Researcher: The target is a LytTr DNA-binding domain-containing protein from Sphingobacterium, possibly just one domain of it. The site spans strands, loops and helices, and the design is a minibinder.

Target: MPFKIIFPAPYQVTDIYDDNLDINIVLSNGDVYFGTLFTLKNIRKLMINNNEVYFWSTDMLIVEDLSYQSIHKIIETVLNDGYFEMAFSKIGTIKTVYSHREWKEYADINKIRSI

Starting binder: MAVVLVFVEAIIEGGRLKARVRGYFVDEEGNETLVKDEVVNVNNVSSYVQAFEVEDEETALRWVERVIHIVRRR

Here is the predicted structure of the unmutated complex.
Amino acid sequence: MPFKIIFPAPYQVTDIYDDNLDINIVLSNGDVYFGTLFTLKNIRKLMINNNEVYFWSTDMLIVEDLSYQSIHKIIETVLNDGYFEMAFSKIGTIKTVYSHREWKEYADINKIRSI
Amino acid sequence: MAVVLVFVEAIIEGGRLKARVRGYFVDEEGNETLVKDEVVNVNNVSSYVQAFEVEDEETALRWVERVIHIVRRR
Repeated sequence: MPFKIIFPAPYQVTDIYDDNLDINIVLSNGDVYFGTLFTLKNIRKLMINNNEVYFWSTDMLIVEDLSYQSIHKIIETVLNDGYFEMAFSKIGTIKTVYSHREWKEYADINKIRSI
Repeated sequence: MAVVLVFVEAIIEGGRLKARVRGYFVDEEGNETLVKDEVVNVNNVSSYVQAFEVEDEETALRWVERVIHIVRRR
């Protein structure tokens, strides 16, 4: 299934094995989903740094790396495996998510684009 | 359809990086209601805007709280 990925915050990953980021996944039917990707290494680091005994998030997938190619492959795999709607929350459609002036101004300033 | 517009703003206060997260419930007529405005300490954050479709202010608040949870883990 074709899809596009938009990063709400611009992609600025310095260590693809030790980071986290949010994504929007835009399906070909115009539905938009929200997710957050954490590397396993990053989760361990965050738990240590914050002295935590557990880690959790909504809409989270734990991944090996956050390279552009890995992110695309991971989403493709989750779609093919049939777990997509269990893993990520639908947050609207292209019309409802990206039509607001506030988002358009933000996107223009930050040169937001899909992959 | 109603939305919540969530603004994440990276700010510096006293030399410390913080994130200010604000959520506005926007009804179908375009009326905006602030439902949450919270500042949290963070290690890393980029400013952004995200809209989520919501049916009411309660759901809007839950989305803002989800974003705050994600941001403060950074």

Modeller: Every structure and binding outcome here is a computational prediction, not a measurement. Substitutions are always in the binder, and the residues they contact are the target's. The template is the best design so far.

Researcher: The opening round combines p.Leu5Lys, p.Glu29Asp, p.His69Phe and p.Ile70Arg. Leu5 touches His100, Glu29 has no steady partner, His69 meets Trp56 and Ser57, and Ile70 rests on Phe34. Would this variant outcompete the start?

Modeller: Yes, it is predicted to, and becomes the template. Lys5 adds a salt bridge to Glu102, and Arg70 adds one to Asp22 plus a hydrogen bond to Thr36. Phe69 keeps Trp56, and Asp29 stays free. Pairing with the target's acids probably helps, though no substitution is isolated.

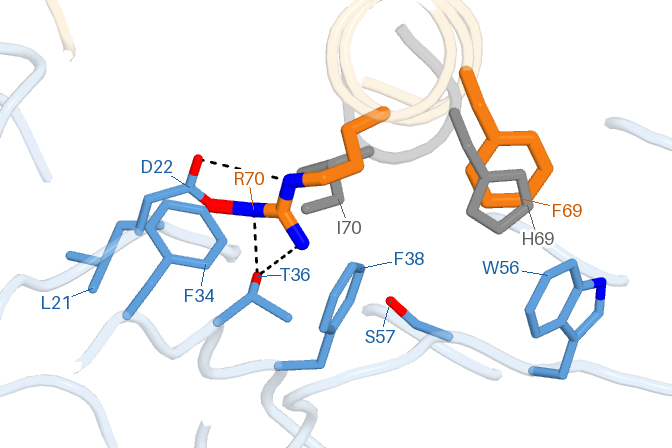
Binder p.Ile70Arg and p.His69Phe, old side chains gray and new orange, with target Asp22, Phe34, Thr36 and Trp56 in blue. Throughout, dashed lines are the polar contacts of just the one model drawn; the text goes by what most predictions agree on, which may be fewer bonds.

Researcher: Next come p.Glu32His, p.Phe52Tyr, p.Glu53Ser and p.Arg70Tyr. Glu32 lies near the like-charged Glu102, Phe52 contacts Phe34 and Ile91, Glu53 lies along Ile91, Gly92 and Thr96, and Arg70 pairs with Asp22. Is binding favoured?

Modeller: It is disfavoured in the prediction. His32 removes the repulsion, but Tyr52 leaves Phe34, Ser53 keeps only hydrogen bonds, and Tyr70 trades the salt bridge for hydrogen bonds to Thr58 and Asp59. The lost packing and charge pairing may both matter.

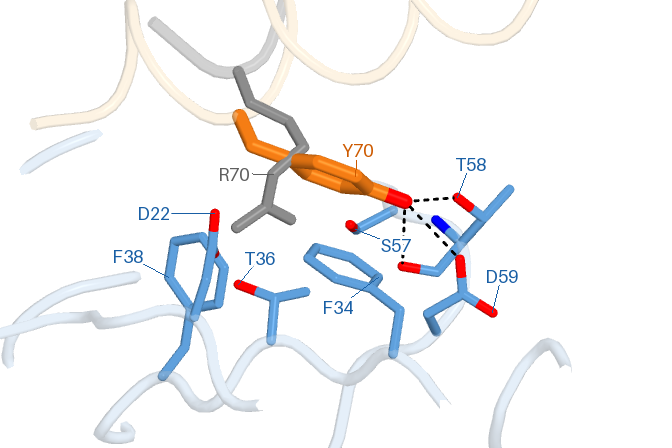
Binder p.Arg70Tyr with target Asp22, Phe34, Thr58 and Asp59.

Researcher: Would p.Glu53Leu, p.Arg66Val and p.Arg70His strengthen the grip? Glu53 hydrogen-bonds to Thr96, while Arg66 and Arg70 pair with Asp59 and Asp22.

Modeller: No, predicted binding stays roughly level, and the template stands. Leu53 keeps the backbone bond to Ile91, Val66 reaches Phe34, and His70 lies against Asp22, Phe34 and Thr36. Packing may offset the lost salt bridges.

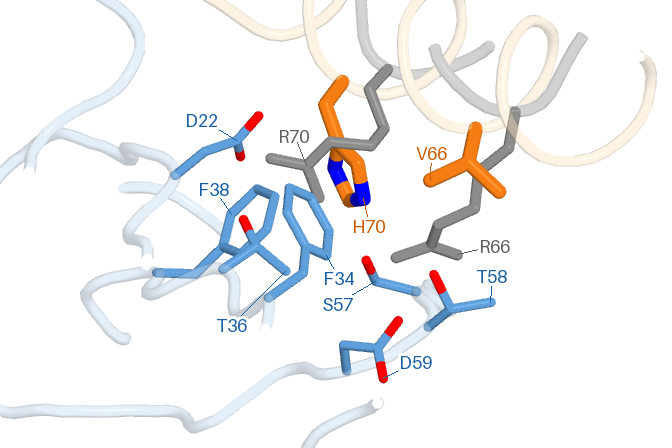
Binder p.Arg70His and p.Arg66Val with target Asp22, Phe34 and Asp59.

Researcher: Consider p.Phe7Lys, p.Glu32His and p.Ala51Ser. Phe7 touches Glu102, Glu32 sits near it, and Ala51 touches Val97. Would the variant beat the template?

Modeller: Plausibly not; they are modelled as evenly matched, so nothing carries forward. Ser51 keeps Val97, while Lys7 and His32 find no steady partner. Positive charge near Glu102 apparently does not guarantee a salt bridge.

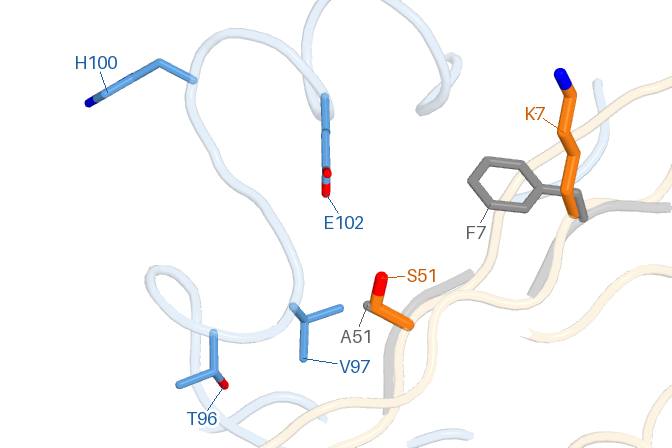
Binder p.Ala51Ser and p.Phe7Lys with target Val97 and Glu102.

Researcher: What about p.Phe52Trp with p.Glu53Ser? Both original residues sit against Ile91, and Phe52 also meets Phe34.

Modeller: Predicted binding is strongly disfavoured. Trp52 loses Phe34, Ser53 loses its packing, and binder Ala51 leaves Val97. Ser53 also featured in round two's milder decline, so the bulky indole may fit poorly.

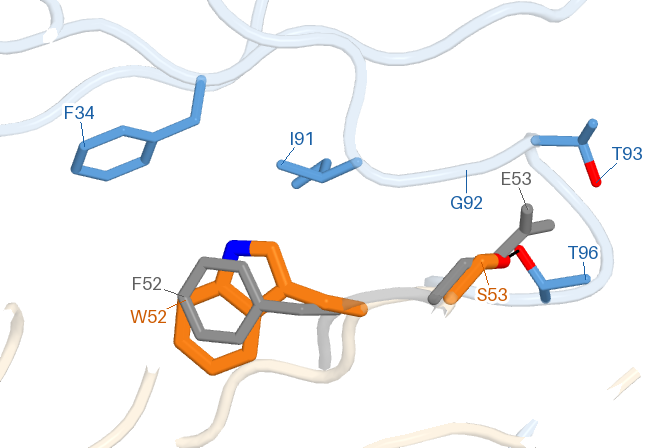
Binder p.Glu53Ser and p.Phe52Trp with target Phe34, Ile91 and Thr96.

Researcher: Do p.Ile11Val, p.Ser47Asn and p.Glu55Ser tighten the grip? Only Ser47, in a loop, has a steady contact, a backbone hydrogen bond to Tyr106.

Modeller: Yes, binding is expected to strengthen, and this becomes the template. Asn47 only grazes Tyr106 and the Pro8 loop, and the other two remain free. Binder Gln50 gains Pro8 and Trp63 gains Phe34, but the substituted residues' own contacts don't explain the improvement.

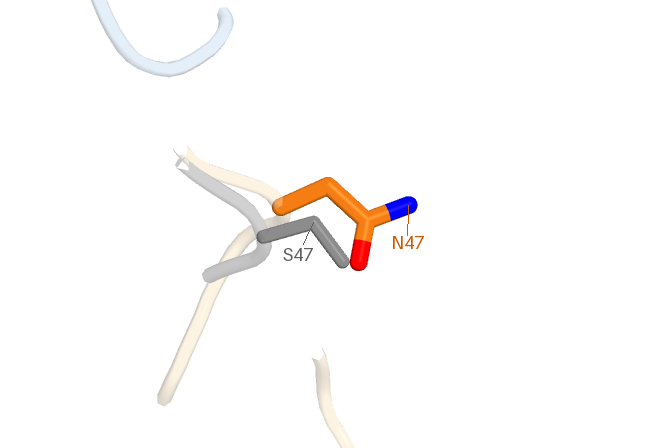
Binder p.Ser47Asn, with no target residue close enough to draw.

Researcher: Now take p.Asn47Leu, p.Glu53Ile, p.Arg70Tyr and p.Arg73Leu. Asn47 brushes Tyr106 and Glu53 bonds to Ile91 and Thr96. On the helix, Arg70 now pairs with Asp59, and Arg73 meets Asn20, Phe38, Phe55 and Trp56. Would this outcompete the template?

Modeller: No, it is predicted to lose badly. No reliable bound arrangement emerges, so new contacts are unknown. Removing both arginines may cost the helix its polar anchors.

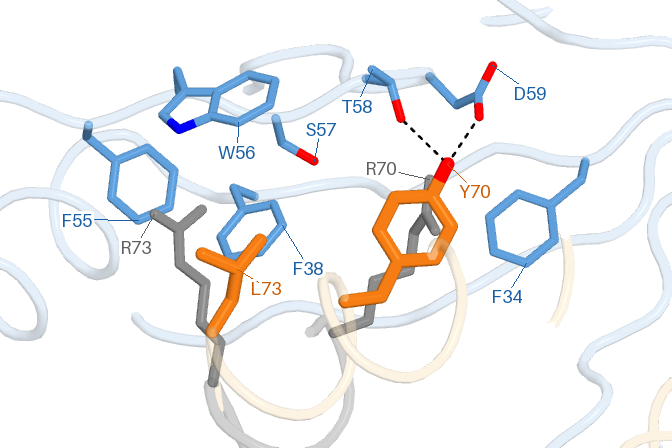
Binder p.Arg70Tyr and p.Arg73Leu with target Phe38, Phe55, Trp56 and Asp59.

Researcher: Comment on p.Ala51Met, p.Glu53Leu, p.Phe69His and p.Arg73Lys. Ala51 touches Val97, Glu53 meets Ile91 and Thr96, Phe69 rests on Trp56, and Arg73 bonds to its backbone.

Modeller: They heavily disfavour predicted binding, and the binder's placement is uncertain. Leu53 and His69 have appeared in well-placed designs, so suspicion falls on crowding by Met51 or on lysine failing to replace arginine's broad guanidinium group.

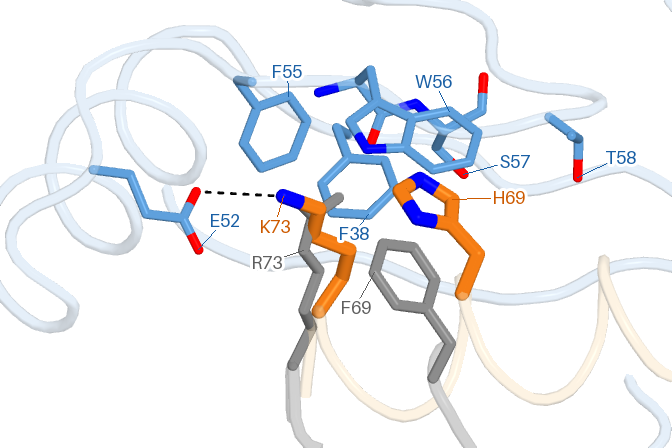
Binder p.Arg73Lys and p.Phe69His with target Phe38, Phe55 and Trp56.

Researcher: Would p.Val49Thr and p.Phe69Leu improve the hold? Val49 contacts Trp103 and Tyr106 and shares a backbone bond with Pro8; Phe69 touches Trp56.

Modeller: No, the modelled grip weakens. Leu69 keeps Trp56, but Thr49 leaves both aromatics and only skims Pro8. A hydroxyl probably suits that hydrophobic patch poorly.

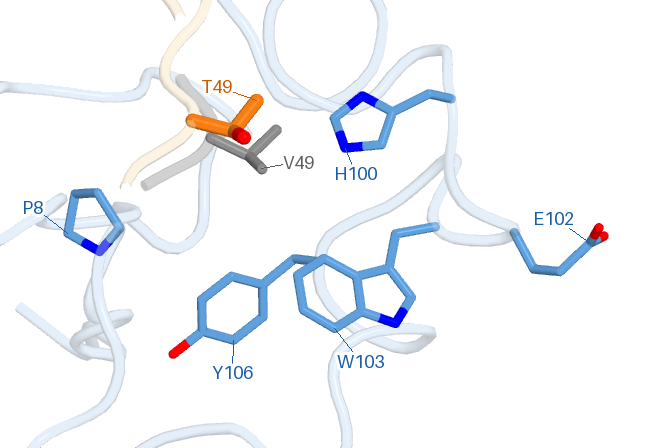
Binder p.Val49Thr with target Pro8, Trp103 and Tyr106.

Researcher: Could p.Asn47Arg with p.Gln50His beat the template? Asn47 lightly touches the Pro8 loop and Tyr106; Gln50 contacts Pro8 and hydrogen-bonds to Asn24.

Modeller: No, it is expected to lose. His50 keeps both contacts and Arg47's backbone bonds to Tyr106. However, binder Tyr48 loses Asp22 and Val49 loses its bond to Pro8, suggesting a less well seated strand.

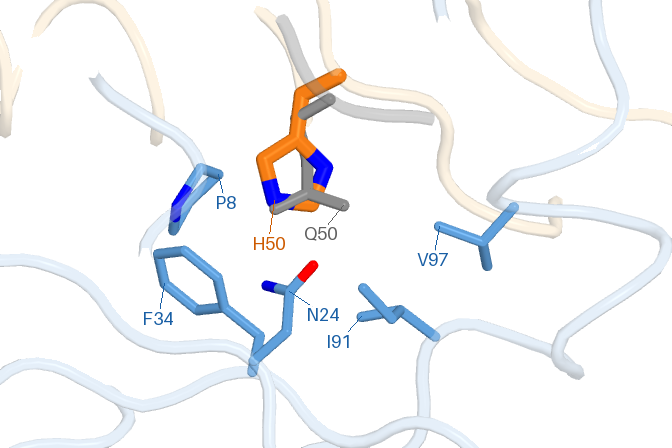
Binder p.Gln50His with target Pro8 and Asn24.

Researcher: How do p.Glu38Ala, p.Asn43Gln and p.Thr59Glu affect binding? None of these positions has a steady target contact.

Modeller: They are predicted to disfavour it. The new residues make no steady contacts either. Binder Val49 again loses its bond to Pro8, but the cause is unclear.

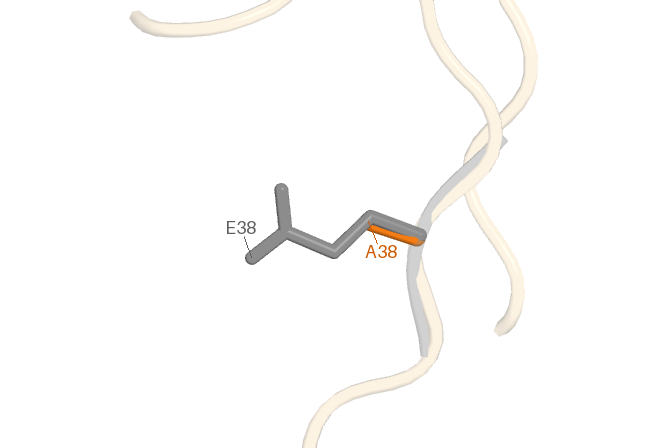
Binder p.Glu38Ala, with no target residue near enough to draw.

Researcher: Would p.Phe52Met, p.Glu53Tyr and p.Arg74Ser strengthen the grip? Phe52 contacts Phe34 and Ile91, Glu53 bonds to Ile91 and Thr96, and Arg74 engages Asp19 and Asn20.

Modeller: No, the computed grip is far weaker. Met52 loses Phe34, as tyrosine and tryptophan did. Tyr53 still packs but drops the Thr96 hydrogen bond, and Ser74 reaches nothing. Both strand and helix tip probably suffer.

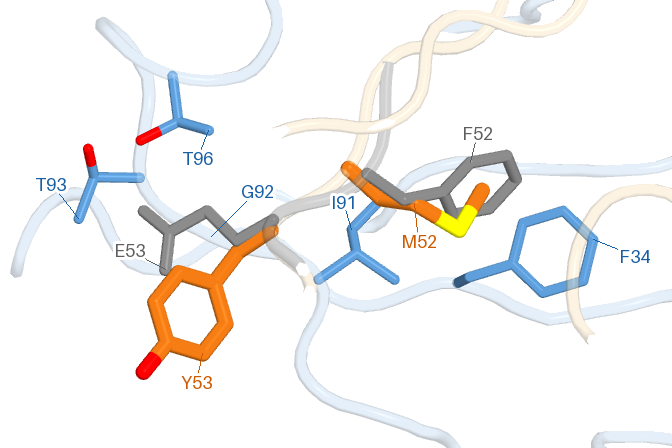
Binder p.Glu53Tyr and p.Phe52Met with target Phe34, Ile91 and Thr96.

Researcher: Take p.Phe7Leu, p.Tyr48His, p.Trp63Phe and p.Arg66Lys. Phe7 touches Glu102, and Tyr48 meets Pro8, Ala9 and Asp22. Trp63 contacts Phe34, Ser89 and Ile91, while Arg66 skims Thr58 and Asp59. Would this variant win?

Modeller: No, it is predicted to lose by a wide margin. Leu7 and Phe63 lose contact, His48 drops Asp22, and Lys66 only brushes Thr58. The smaller side chains seem unable to span the interface.

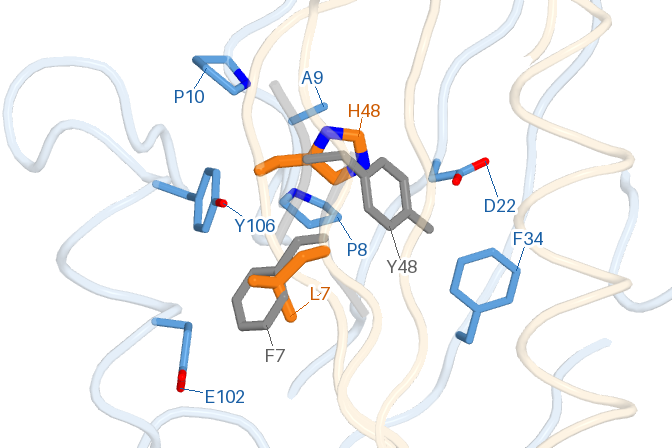
Binder p.Tyr48His and p.Phe7Leu with target Pro8, Ala9, Asp22 and Glu102.

Researcher: Do p.Val49Met and p.Phe69Ser favour binding? Val49 meets Pro8, Trp103 and Tyr106, and Phe69 meets Trp56.

Modeller: They favour it in the prediction, and this becomes the template. Met49 gives up the Pro8 bond but spreads across His100, Glu102, Trp103 and Tyr106, while Ser69 still touches Trp56. Methionine's flexible, nonpolar reach is the likely gain, though it is not isolated.

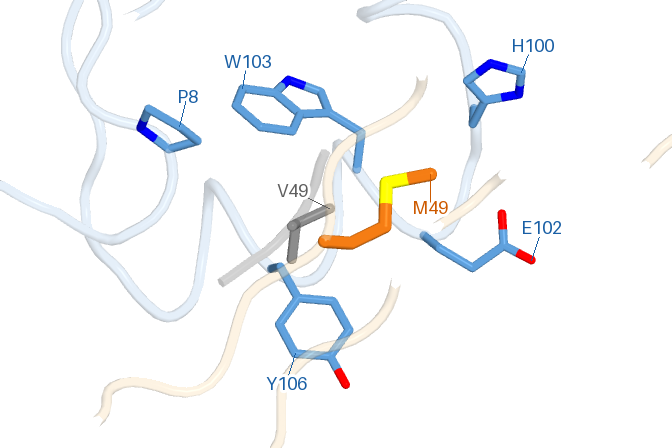
Binder p.Val49Met with target His100, Glu102, Trp103 and Tyr106.

Researcher: Would p.Glu53Arg, p.Arg70Phe and p.Arg74Leu tighten the hold? Glu53 bonds to Ile91 and Thr96, Arg70 pairs with Asp59, and Arg74 with Asp19.

Modeller: No, predicted binding weakens sharply, with no trustworthy placement. Phenylalanine and leucine cannot form those salt bridges, and the charge reversal at 53 may contribute.

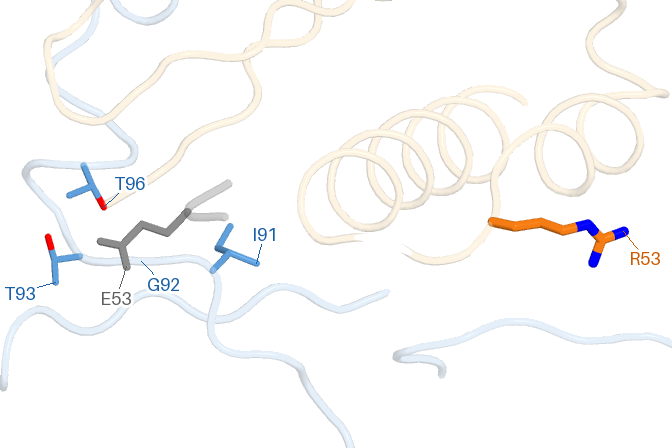
Binder p.Glu53Arg, laid onto the earlier design's pose, with target Ile91, Gly92 and Thr96.

Researcher: Would p.Lys5Leu with p.Gln50Val outcompete the template? Lys5 touches His100 and pairs with Glu102; Gln50 touches Pro8 and bonds to Asn24.

Modeller: No, it is expected to fall far behind. Leu5 still packs but has no salt bridge, and Val50 trades Pro8 and Asn24 for Phe34. Nonpolar contact apparently cannot replace these polar links.

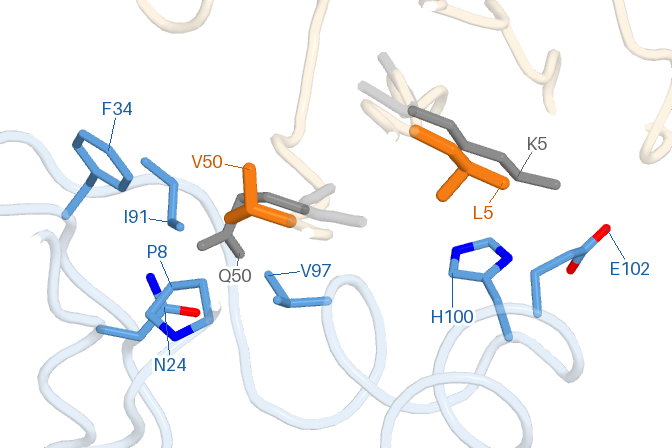
Binder p.Gln50Val and p.Lys5Leu with target Asn24, Phe34 and Glu102.

Researcher: Which design is best overall?

Modeller: The round fourteen template, which builds on rounds one and six and is predicted to bind far better than the start.

Final binder: MAVVKVFVEAVIEGGRLKARVRGYFVDEDGNETLVKDEVVNVNNVSNYMQAFEVSDEETALRWVERVISRVRRR

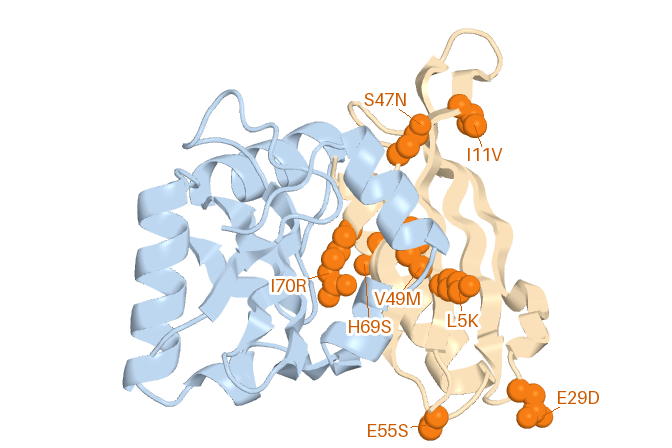
The final complex, target pale blue and binder pale orange, with side chains that differ from the start as orange spheres.

Researcher: What does this target want from a binder?

Modeller: The predictions favour a closely fitted strand at binder positions 48 to 53. That means tyrosine at 48 beside the target's Pro8, methionine at 49 against its Trp103 and Tyr106, glutamine at 50 for its Asn24, and a small residue at 51. Binder Phe52 and Trp63 cover target Phe34 and Ile91, while position 53 pairs its backbone with that Ile91.

Around this, they favour positive charges that reach the target's acids: binder Lys5 for Glu102, Arg70 for Asp59 and Arg74 for Asp19. Binder Arg73 lies on target Phe38 and Phe55, and position 69 needs no ring.

They disfavour a polar residue at 49, replacing Phe52, shrinking the contacting aromatics together, and trading Lys5, Gln50 or the helix-end arginines for hydrophobic residues. Because substitutions come in groups, each single preference remains an inference.